# Engineering a nanobody against a bacterial antibiotic biosynthesis monooxygenase

The target is a bacterial antibiotic biosynthesis monooxygenase.

Target sequence: MDLRPVSKGIGIIILVIDGGAGQLPNVIGIGVEHMYVATNRIKVKKGFGKDMEELFRSRGEVAKEPGFIDFELWQQEGVDEHEEYLVVSRWESEEHHNQWTRSDSFKAAHSGPPTDYIMGRGEFSSYQIRLAYPAEK

Starting nanobody, numbered sequentially along the chain: QVQLQESGGGLVQPGGSLRLSCAASGFTISEYPMSWVRQAPGEGREWVSTIFPDDGDAYYADSVKGRFTIARDNVKNTLYLLMDSLKSDDTAVYYCARIENDWPPSYYWGQGTQVTVSS

Predicted structure:
């Protein structure tokens, strides 16, 4: 498959790929560009995993934030001395995530007592999605 | 290399005042939510106050509203807690904390400074 620039007026605009059969048309799509994933790895005292899950069960105000895509809570398998979770959120951009960290909902969530069953400091990481495939039908 | 070092604690009579300081190194204090949390002997941790990066919005526990003020000095990279009208119930170890910019809150803690209000 060849990529060719498309000129509009005196400039060059975004390359348009004619979508045929196959999987390649979506590889160049703008939808995955700049998408940002934030993760926070959290250790939880043994026996408090359901309390941790309940903390996130309600959708909360973060689901209404501009650029929010989705949220998942992953429990790590095979951990015996504590319970461990990865808090995963997806955003249209890092800027959207940063705007949420300045929001009233963020401030309200961060103005209160520490959660006693959370052990130590969380481990924050961030990612850009570089490649994604939808399932084929 | 993130470090938080509290100071300014001590013994004070009821009604007295203290200023706690928290010198930060390894990061810029104005870029994170910063908090004071206290713990009295035999008790859980009690949130005292948080100050946020943007406009410096500050929030206080009901038990300290009107008596305590959180502030920061971005030039000295130092957080403060100005405590007035101290009561015996304010006796605790006071910790400075940096809060991560995500959910749930997680904390980078200082060493703590003891405040004792003797009746």
């Amino acid at each position: 498959m060849d990529l060719r620039p498309v000129s509009k007026g005196i400039g060059i605009i975004i390359l348009v790929i004619d979508g045929g059969a196959g999987q390649l048309p979506n590889v160049i799509g703008i939808g995955v560009e700049h998408m940002y994933v934030a993760t926070n790895r959290i250790k939880v005292k043994k026996g408090f995993g359901k309390d941790m899950e309940e903390l996130f069960r309600s959708r909360g105000e973060v689901a209404k934030e501009p650029g929010f895509i989705d949220f998942e809570l992953w429990q790590q398998e095979g951990v015996d001395e504590h319970e461990e979770y990865l808090v995963v959120s997806r955003w249209e951009s890092e800027e959207h995530h940063n705007q949420w960290t300045r929001s009233d909902s963020f401030k309200a969530a961060h103005s209160g007592p520490p959660t006693d069953y959370i052990m130590g400091r969380g481990e924050f990481s961030s990612y850009q999605i570089r490649l994604a495939y939808p399932a084929e039908k | 290399q993130v470090q938080l070092q509290e100071s300014g604690g001590g013994l004070v009579q009821p009604g007295g005042s203290l200023r706690l300081s928290c010198a930060a190194s390894g990061f810029t204090i104005s870029e994170y939510p910063m908090s004071w949390v206290r713990q009295a002997p035999g008790e859980g941790r009690e949130w005292v106050s948080t100050i946020f990066p943007d406009d410096g919005d500050a929030y206080y526990a009901d038990s300290v509203k009107g008596r305590f003020t959180i502030a920061r000095d971005n030039v000295k990279n130092t957080l403060y807690l100005l405590m007035d009208s101290l009561k015996s119930d304010d006796t605790a170890v006071y910790y400075c904390a940096r809060i991560e910019n995500d959910w749930p809150p997680s904390y980078y803690w200082g060493q703590g400074t003891q405040v004792t209000v003797s009746s």

Every structure and binding outcome here comes from prediction, and none has been measured.

## The CDR2 edge and the CDR3 tip

The first mutant, F52W, ranks worse than the starting design. In the binder's CDR2 loop, Phe52 lies against target Lys107 and His110. Tryptophan keeps both contacts and reaches target Phe106 as well, so lost contacts do not explain the result. The larger ring may simply fit less comfortably.

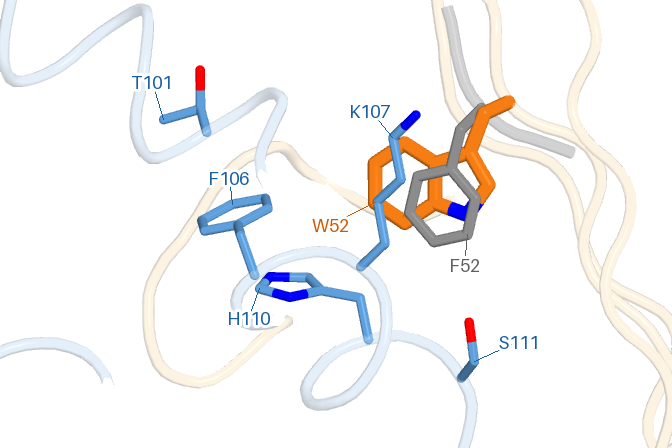
F52W, with the old side chain in gray, the new one in orange, and target residues including Phe106, Lys107 and His110 in blue. Throughout, dashed lines are the polar contacts of just the one model drawn; a bond that most other predictions lack is treated as absent in the text.

D54E ranks about the same as the start and is not kept. Binder Asp54 rests against target Arg102 and forms a salt bridge with it. Glutamate, one methylene longer, loses the packing but preserves the charge pair, which suggests some tolerance at this position.

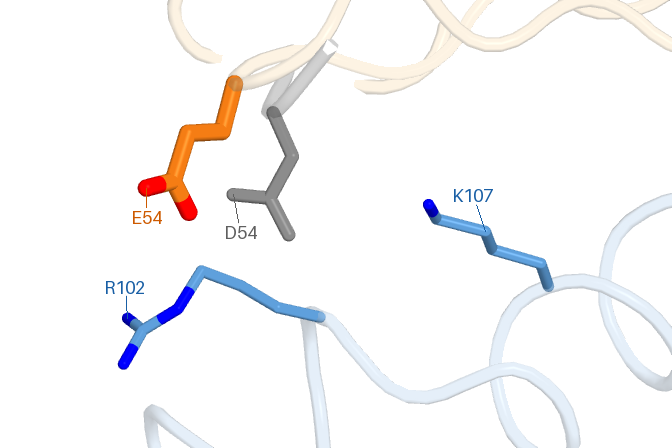
D54E beside target Arg102 and Lys107.

The CDR3 mutant E100T/W103E/P104W ranks worse. Binder Trp103 originally nestles among target Leu55, Phe56, Trp100, Ala109 and His110. Glutamate retains only Trp100 and adds a hydrogen bond to target Ser89. Tryptophan at binder position 104 finds hydrophobic partners but loses proline's backbone hydrogen bond to target Asn40, while position 100 makes little contact either way. Placing a charge among nonpolar residues is a plausible cost, although the three effects cannot be separated.

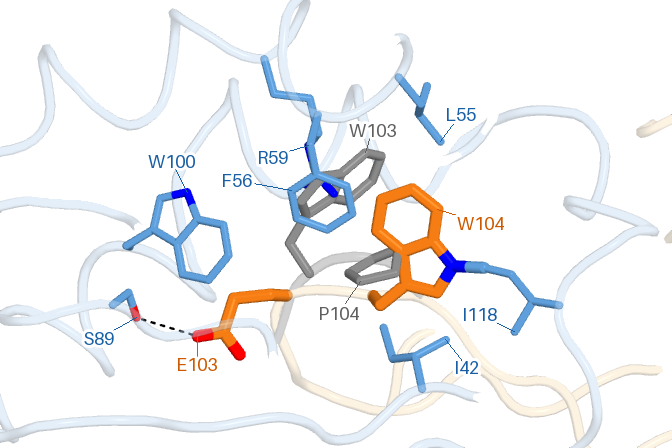
W103E and P104W among target Ile42, Leu55, Phe56, Ser89 and Trp100.

With F52Y, the design ranks far worse. Tyrosine adds only a hydroxyl to the ring that meets target Lys107 and His110, yet the mutant cannot be placed reliably on the target, leaving no new contacts to interpret. Together with F52W, this suggests that the site has little tolerance for anything larger or more polar than phenylalanine.

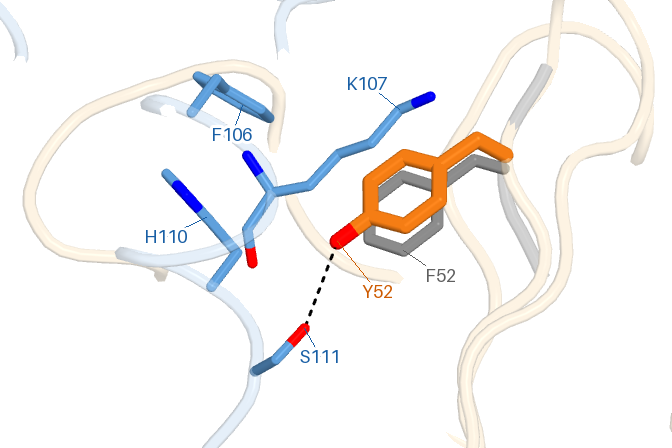
F52Y near target Phe106, Lys107, His110 and Ser111.

## The flanks of CDR3

Y108F ranks better and replaces the start as the running best. The binder's ring lies against target Arg121 with or without its hydroxyl. Elsewhere, binder Thr50 gains a hydrogen bond to the backbone of target His110. The benefit may therefore come from a small shift in how the nanobody sits, since the local contact does not account for it.

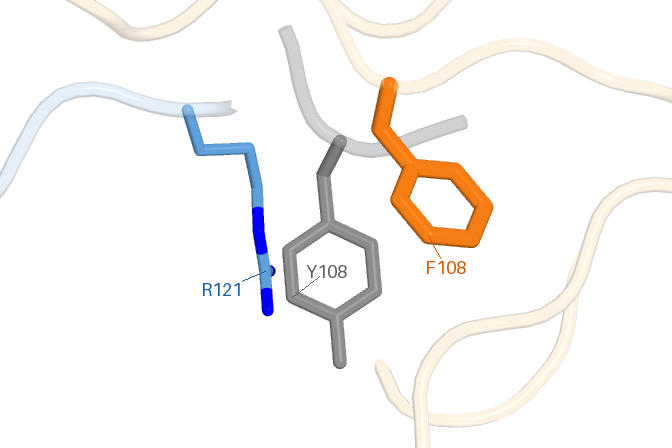
Y108F next to target Arg121.

On this new background, D102L ranks far worse. Leucine preserves the aspartate's packing against target Asn40 and Phe124, along with its backbone hydrogen bond to target His110. Farther away, the Thr50 hydrogen bond disappears, and binder framework residues Arg45 and Trp47 lose target Pro114 and Pro113, respectively. Gains such as a salt bridge from binder Glu100 to target Arg121 apparently do not compensate. A polar residue at position 102 may help seat the binder.

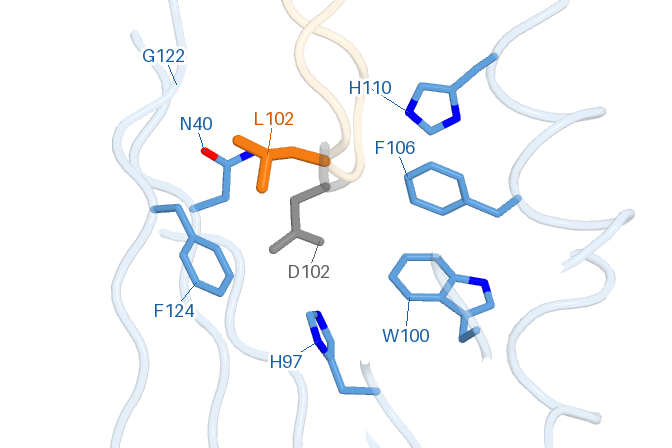
D102L with target Asn40, His97, His110 and Phe124.

S106T ranks better and joins Y108F in the running best. Binder Ser106 touches target Arg121 and hydrogen-bonds to the backbone of target Gly122. Threonine bonds to the Arg121 backbone instead and packs against both residues. Its extra methyl group and more restricted shape probably give a closer fit while keeping a hydroxyl available.

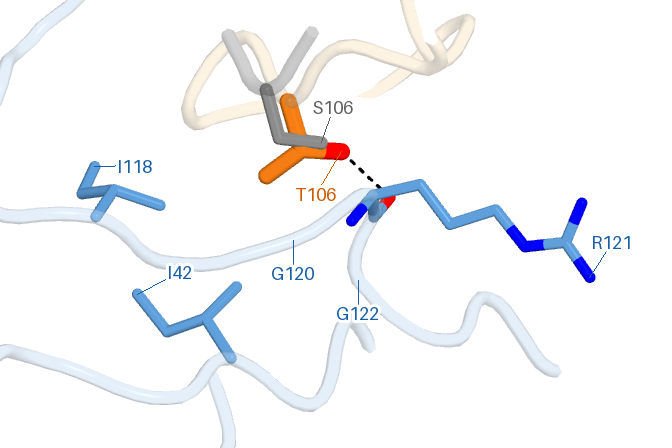
S106T alongside target Ile118, Gly120, Arg121 and Gly122.

The next mutant, I99W, ranks far worse. Binder Ile99 only grazes target His110, whereas tryptophan packs against it. Contacts then shift along CDR3: some are gained, but binder Trp103 loses target Leu55 and binder Pro104 loses its backbone hydrogen bond to target Asn40. The bulky ring seems to improve its own contact at the expense of the loop tip.

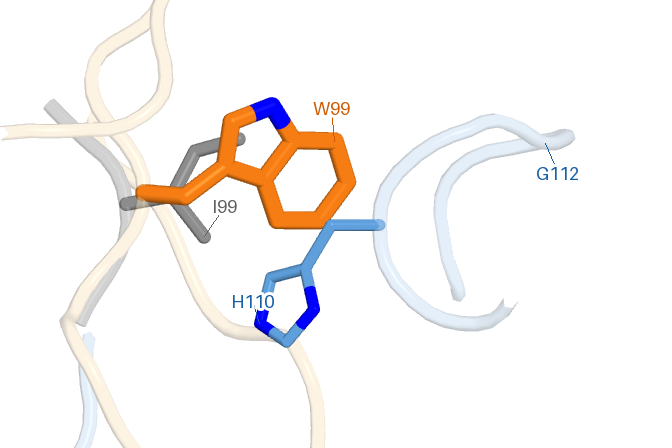
I99W near target His110 and Gly112.

D102Q ranks about level with the running best, so aspartate stays. In this background, binder Asp102 hydrogen-bonds to target His97. Glutamine gives up that bond but retains the backbone bond to target His110 and the packing against target Phe124. The comparison with leucine suggests that polarity matters more here than charge. Binder Pro104 also loses its bond to target Asn40, so that loss alone is unlikely to explain the I99W result.

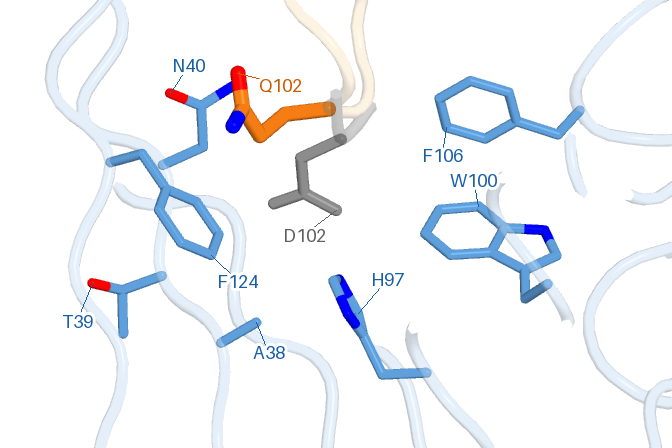
D102Q with target Asn40, His97, Trp100 and Phe124.

## Across CDR2 and CDR3

T50A/F52Y/D54E ranks far worse, and the prediction yields no dependable arrangement of the complex. Alanine lacks the hydroxyl that binder Thr50 can offer the backbone of target His110, while binder Asp54 has only a glancing contact with target Arg102 to lose. Because F52Y alone has a similar effect on the starting design, it is the leading suspect, though the other substitutions may contribute.

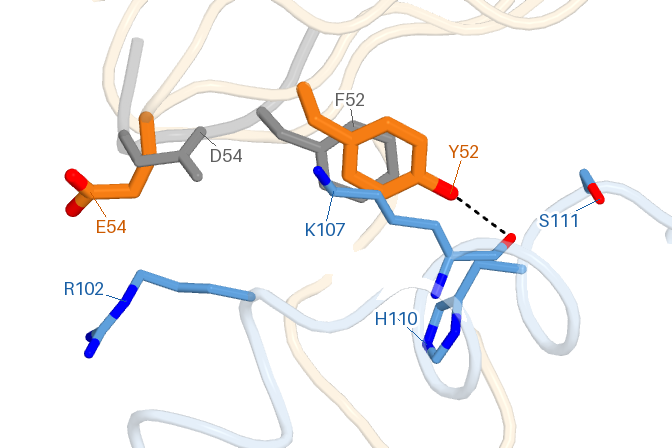
F52Y and D54E near target Arg102, Lys107, His110 and Ser111.

Y59E/D102V/F108M also ranks far worse. Binder Tyr59 spans target Lys107 and Ser111, but glutamate keeps only Ser111 and forms no salt bridge with the lysine. Binder Val102 holds on to target Phe124 and His110 and touches Asn40, but cannot hydrogen-bond to His97. Binder Met108 still meets target Arg121. The result fits a preference for polarity at position 102, although removing either aromatic ring could also matter.

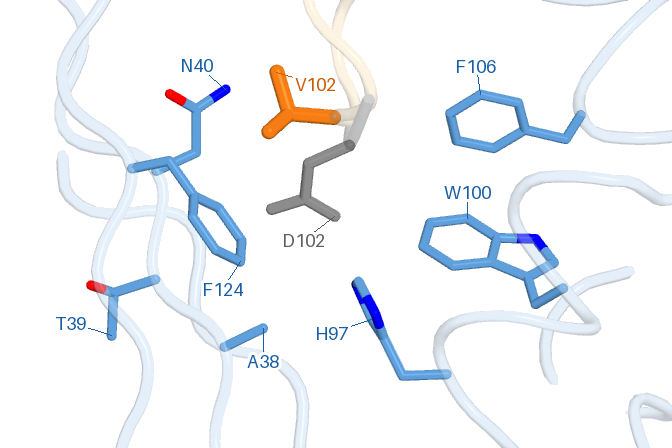
D102V among target Asn40, His97, Trp100 and Phe124.

Combining D57W/P105Q/F108Y gives a mutant that ranks far worse. Binder Asp57 forms a salt bridge with target Lys107, which tryptophan scarcely reaches. Binder Gln105 keeps proline's contact with target His110 and adds a hydrogen bond to the backbone of target Gly112, while binder Tyr108 stays against target Arg121. Elsewhere, the binder loses its Thr50 hydrogen bond and the contact of Trp103 with target Leu55. The missing charge pair and a more flexible loop are both plausible causes.

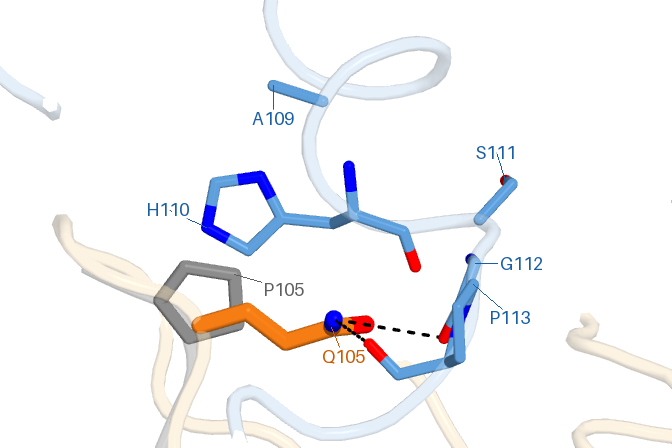
P105Q beside the target segment from Ala109 to Pro113.

D54F/E100N/F108Y ranks better and becomes the running best, retaining Thr106 and restoring the original Tyr108. Binder Phe54 packs against target Arg102, which the aspartate only brushes, and aromatic rings often pair well with arginine's flat guanidinium group. Binder Asn100 trades glutamate's contact with target Phe124 for a backbone hydrogen bond to target His110.

Position 108 remains against target Arg121, and a close approach between that arginine and the similarly charged binder Arg98 disappears. That relief also occurs in the preceding mutant, so it does not guarantee improvement. No single substitution can be given the credit.

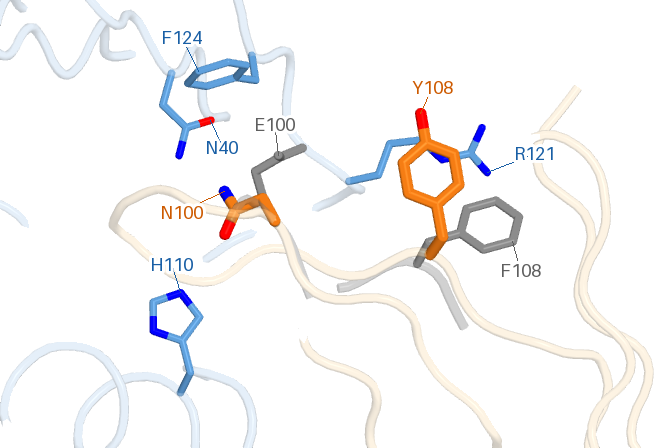
E100N and F108Y with target Asn40, His110, Arg121 and Phe124.

## The hydrophobic pocket and its rim

Tested alone, P104W ranks far worse than the new running best. Binder Pro104 fits against target Ile42, Met52, Val87 and Ile118, with a backbone hydrogen bond to Asn40. Tryptophan instead meets target Leu55, Phe56 and Arg59 and bonds to Thr115. Other hydrogen bonds form, but binder Thr50 and Asn100 lose theirs to target His110, and binder Asp102 loses its bond to target His97. The large ring appears to reposition the loop.

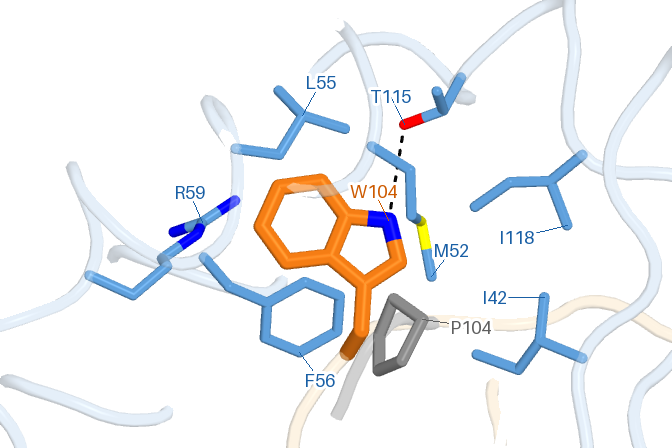
P104W among target Ile42, Met52, Leu55, Phe56, Arg59, Thr115 and Ile118.

The mutant T50D/D57E/I99P ranks far worse. Binder Asp50 bonds to the backbone of target Gly112 in place of His110. Binder Glu57 preserves the salt bridge to target Lys107, and binder Pro99, like isoleucine in this background, packs against target His110. However, binder Trp47 and Tyr59 lose target Ser111 and Lys107, respectively. A new charge at position 50 or a constrained backbone at 99 might disturb the fit, but neither is tested alone.

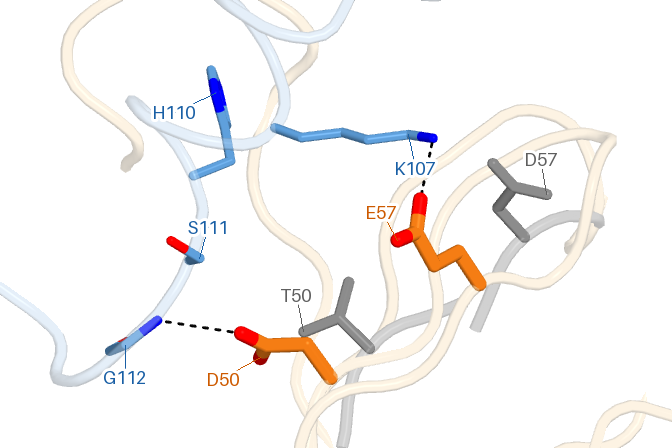
T50D and D57E near target Lys107, His110, Ser111 and Gly112.

With N100R, the design ranks far worse. Arginine gives up asparagine's backbone hydrogen bond to target His110 and bonds instead to target Asn40 and the backbone of target Arg121. Meanwhile, binder Trp47 loses target Pro113, and binder Asp57 approaches another negative residue, target Asp104. Accommodating a long, positive side chain near a target arginine may cost more than the new bonds return.

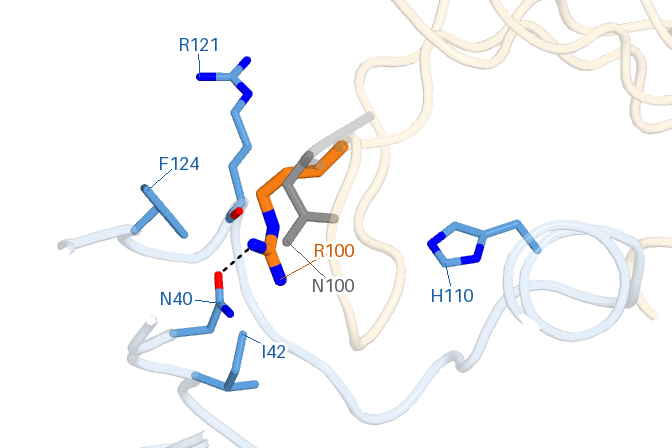
N100R with target Asn40, His110, Arg121 and Phe124.

P104S ranks far worse as well. Serine still hydrogen-bonds to target Asn40 and touches Ile42, but loses proline's packing against target Met52, Val87 and Ile118. Binder Trp103 gains contacts, yet binder Thr50, Asn100 and Asp102 lose the same hydrogen bonds as in P104W. Since both a large and a small replacement disrupt this network, proline probably contributes backbone shape as well as a compact nonpolar surface.

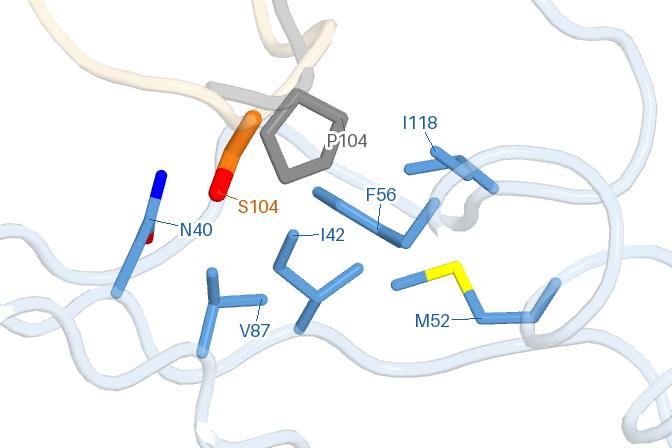
P104S among target Asn40, Ile42, Met52, Val87 and Ile118.

## The assembled interface

The best design overall carries D54F/E100N/S106T. It ranks far better than the start, and its interface is predicted with confidence.

Final sequence: QVQLQESGGGLVQPGGSLRLSCAASGFTISEYPMSWVRQAPGEGREWVSTIFPFDGDAYYADSVKGRFTIARDNVKNTLYLLMDSLKSDDTAVYYCARINNDWPPTYYWGQGTQVTVSS

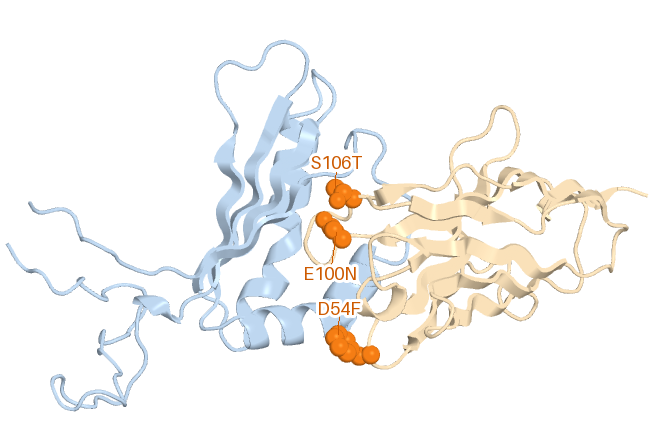
The final complex, with the target in pale blue, the binder in pale orange, and the side chains changed from the start as orange spheres.

The predictions favor a CDR3 tip that fills the target's hydrophobic pocket with a large aromatic residue followed by proline. Binder Trp103 lies among target residues including Leu55, Phe56, Phe71 and Trp100, and binder Pro104 meets target Ile42, Met52, Val87 and Ile118. Both make backbone hydrogen bonds to target Asn40.

Around that tip, modest polar side chains are favored: aspartate or glutamine at binder position 102, threonine at 106 and, as part of a combined substitution, asparagine at 100. Phenylalanine and tyrosine at position 108 each appear in improved designs, lying against target Arg121.

In CDR2, the favored arrangement places binder Phe52 against target Phe106, Lys107 and His110, with binder Thr50 bonded to the His110 backbone. Binder Asp55 and Asp57 pair with target Lys107, and binder Phe54 covers target Arg102. Framework residues Arg45, Trp47 and Trp109 of the binder, none of them varied here, rest on the target loop from Ser111 to Pro114.

The predictions disfavor tyrosine or tryptophan at binder position 52, tryptophan at 99, arginine at 100, a nonpolar residue at 102, and tryptophan or serine at 104. A charge at 103 also looks unfavorable, though it is tested only in combination. Above all, they favor preserving the fit of the CDR3 tip and the hydrogen bonds around target His110 over adding contacts that disturb them.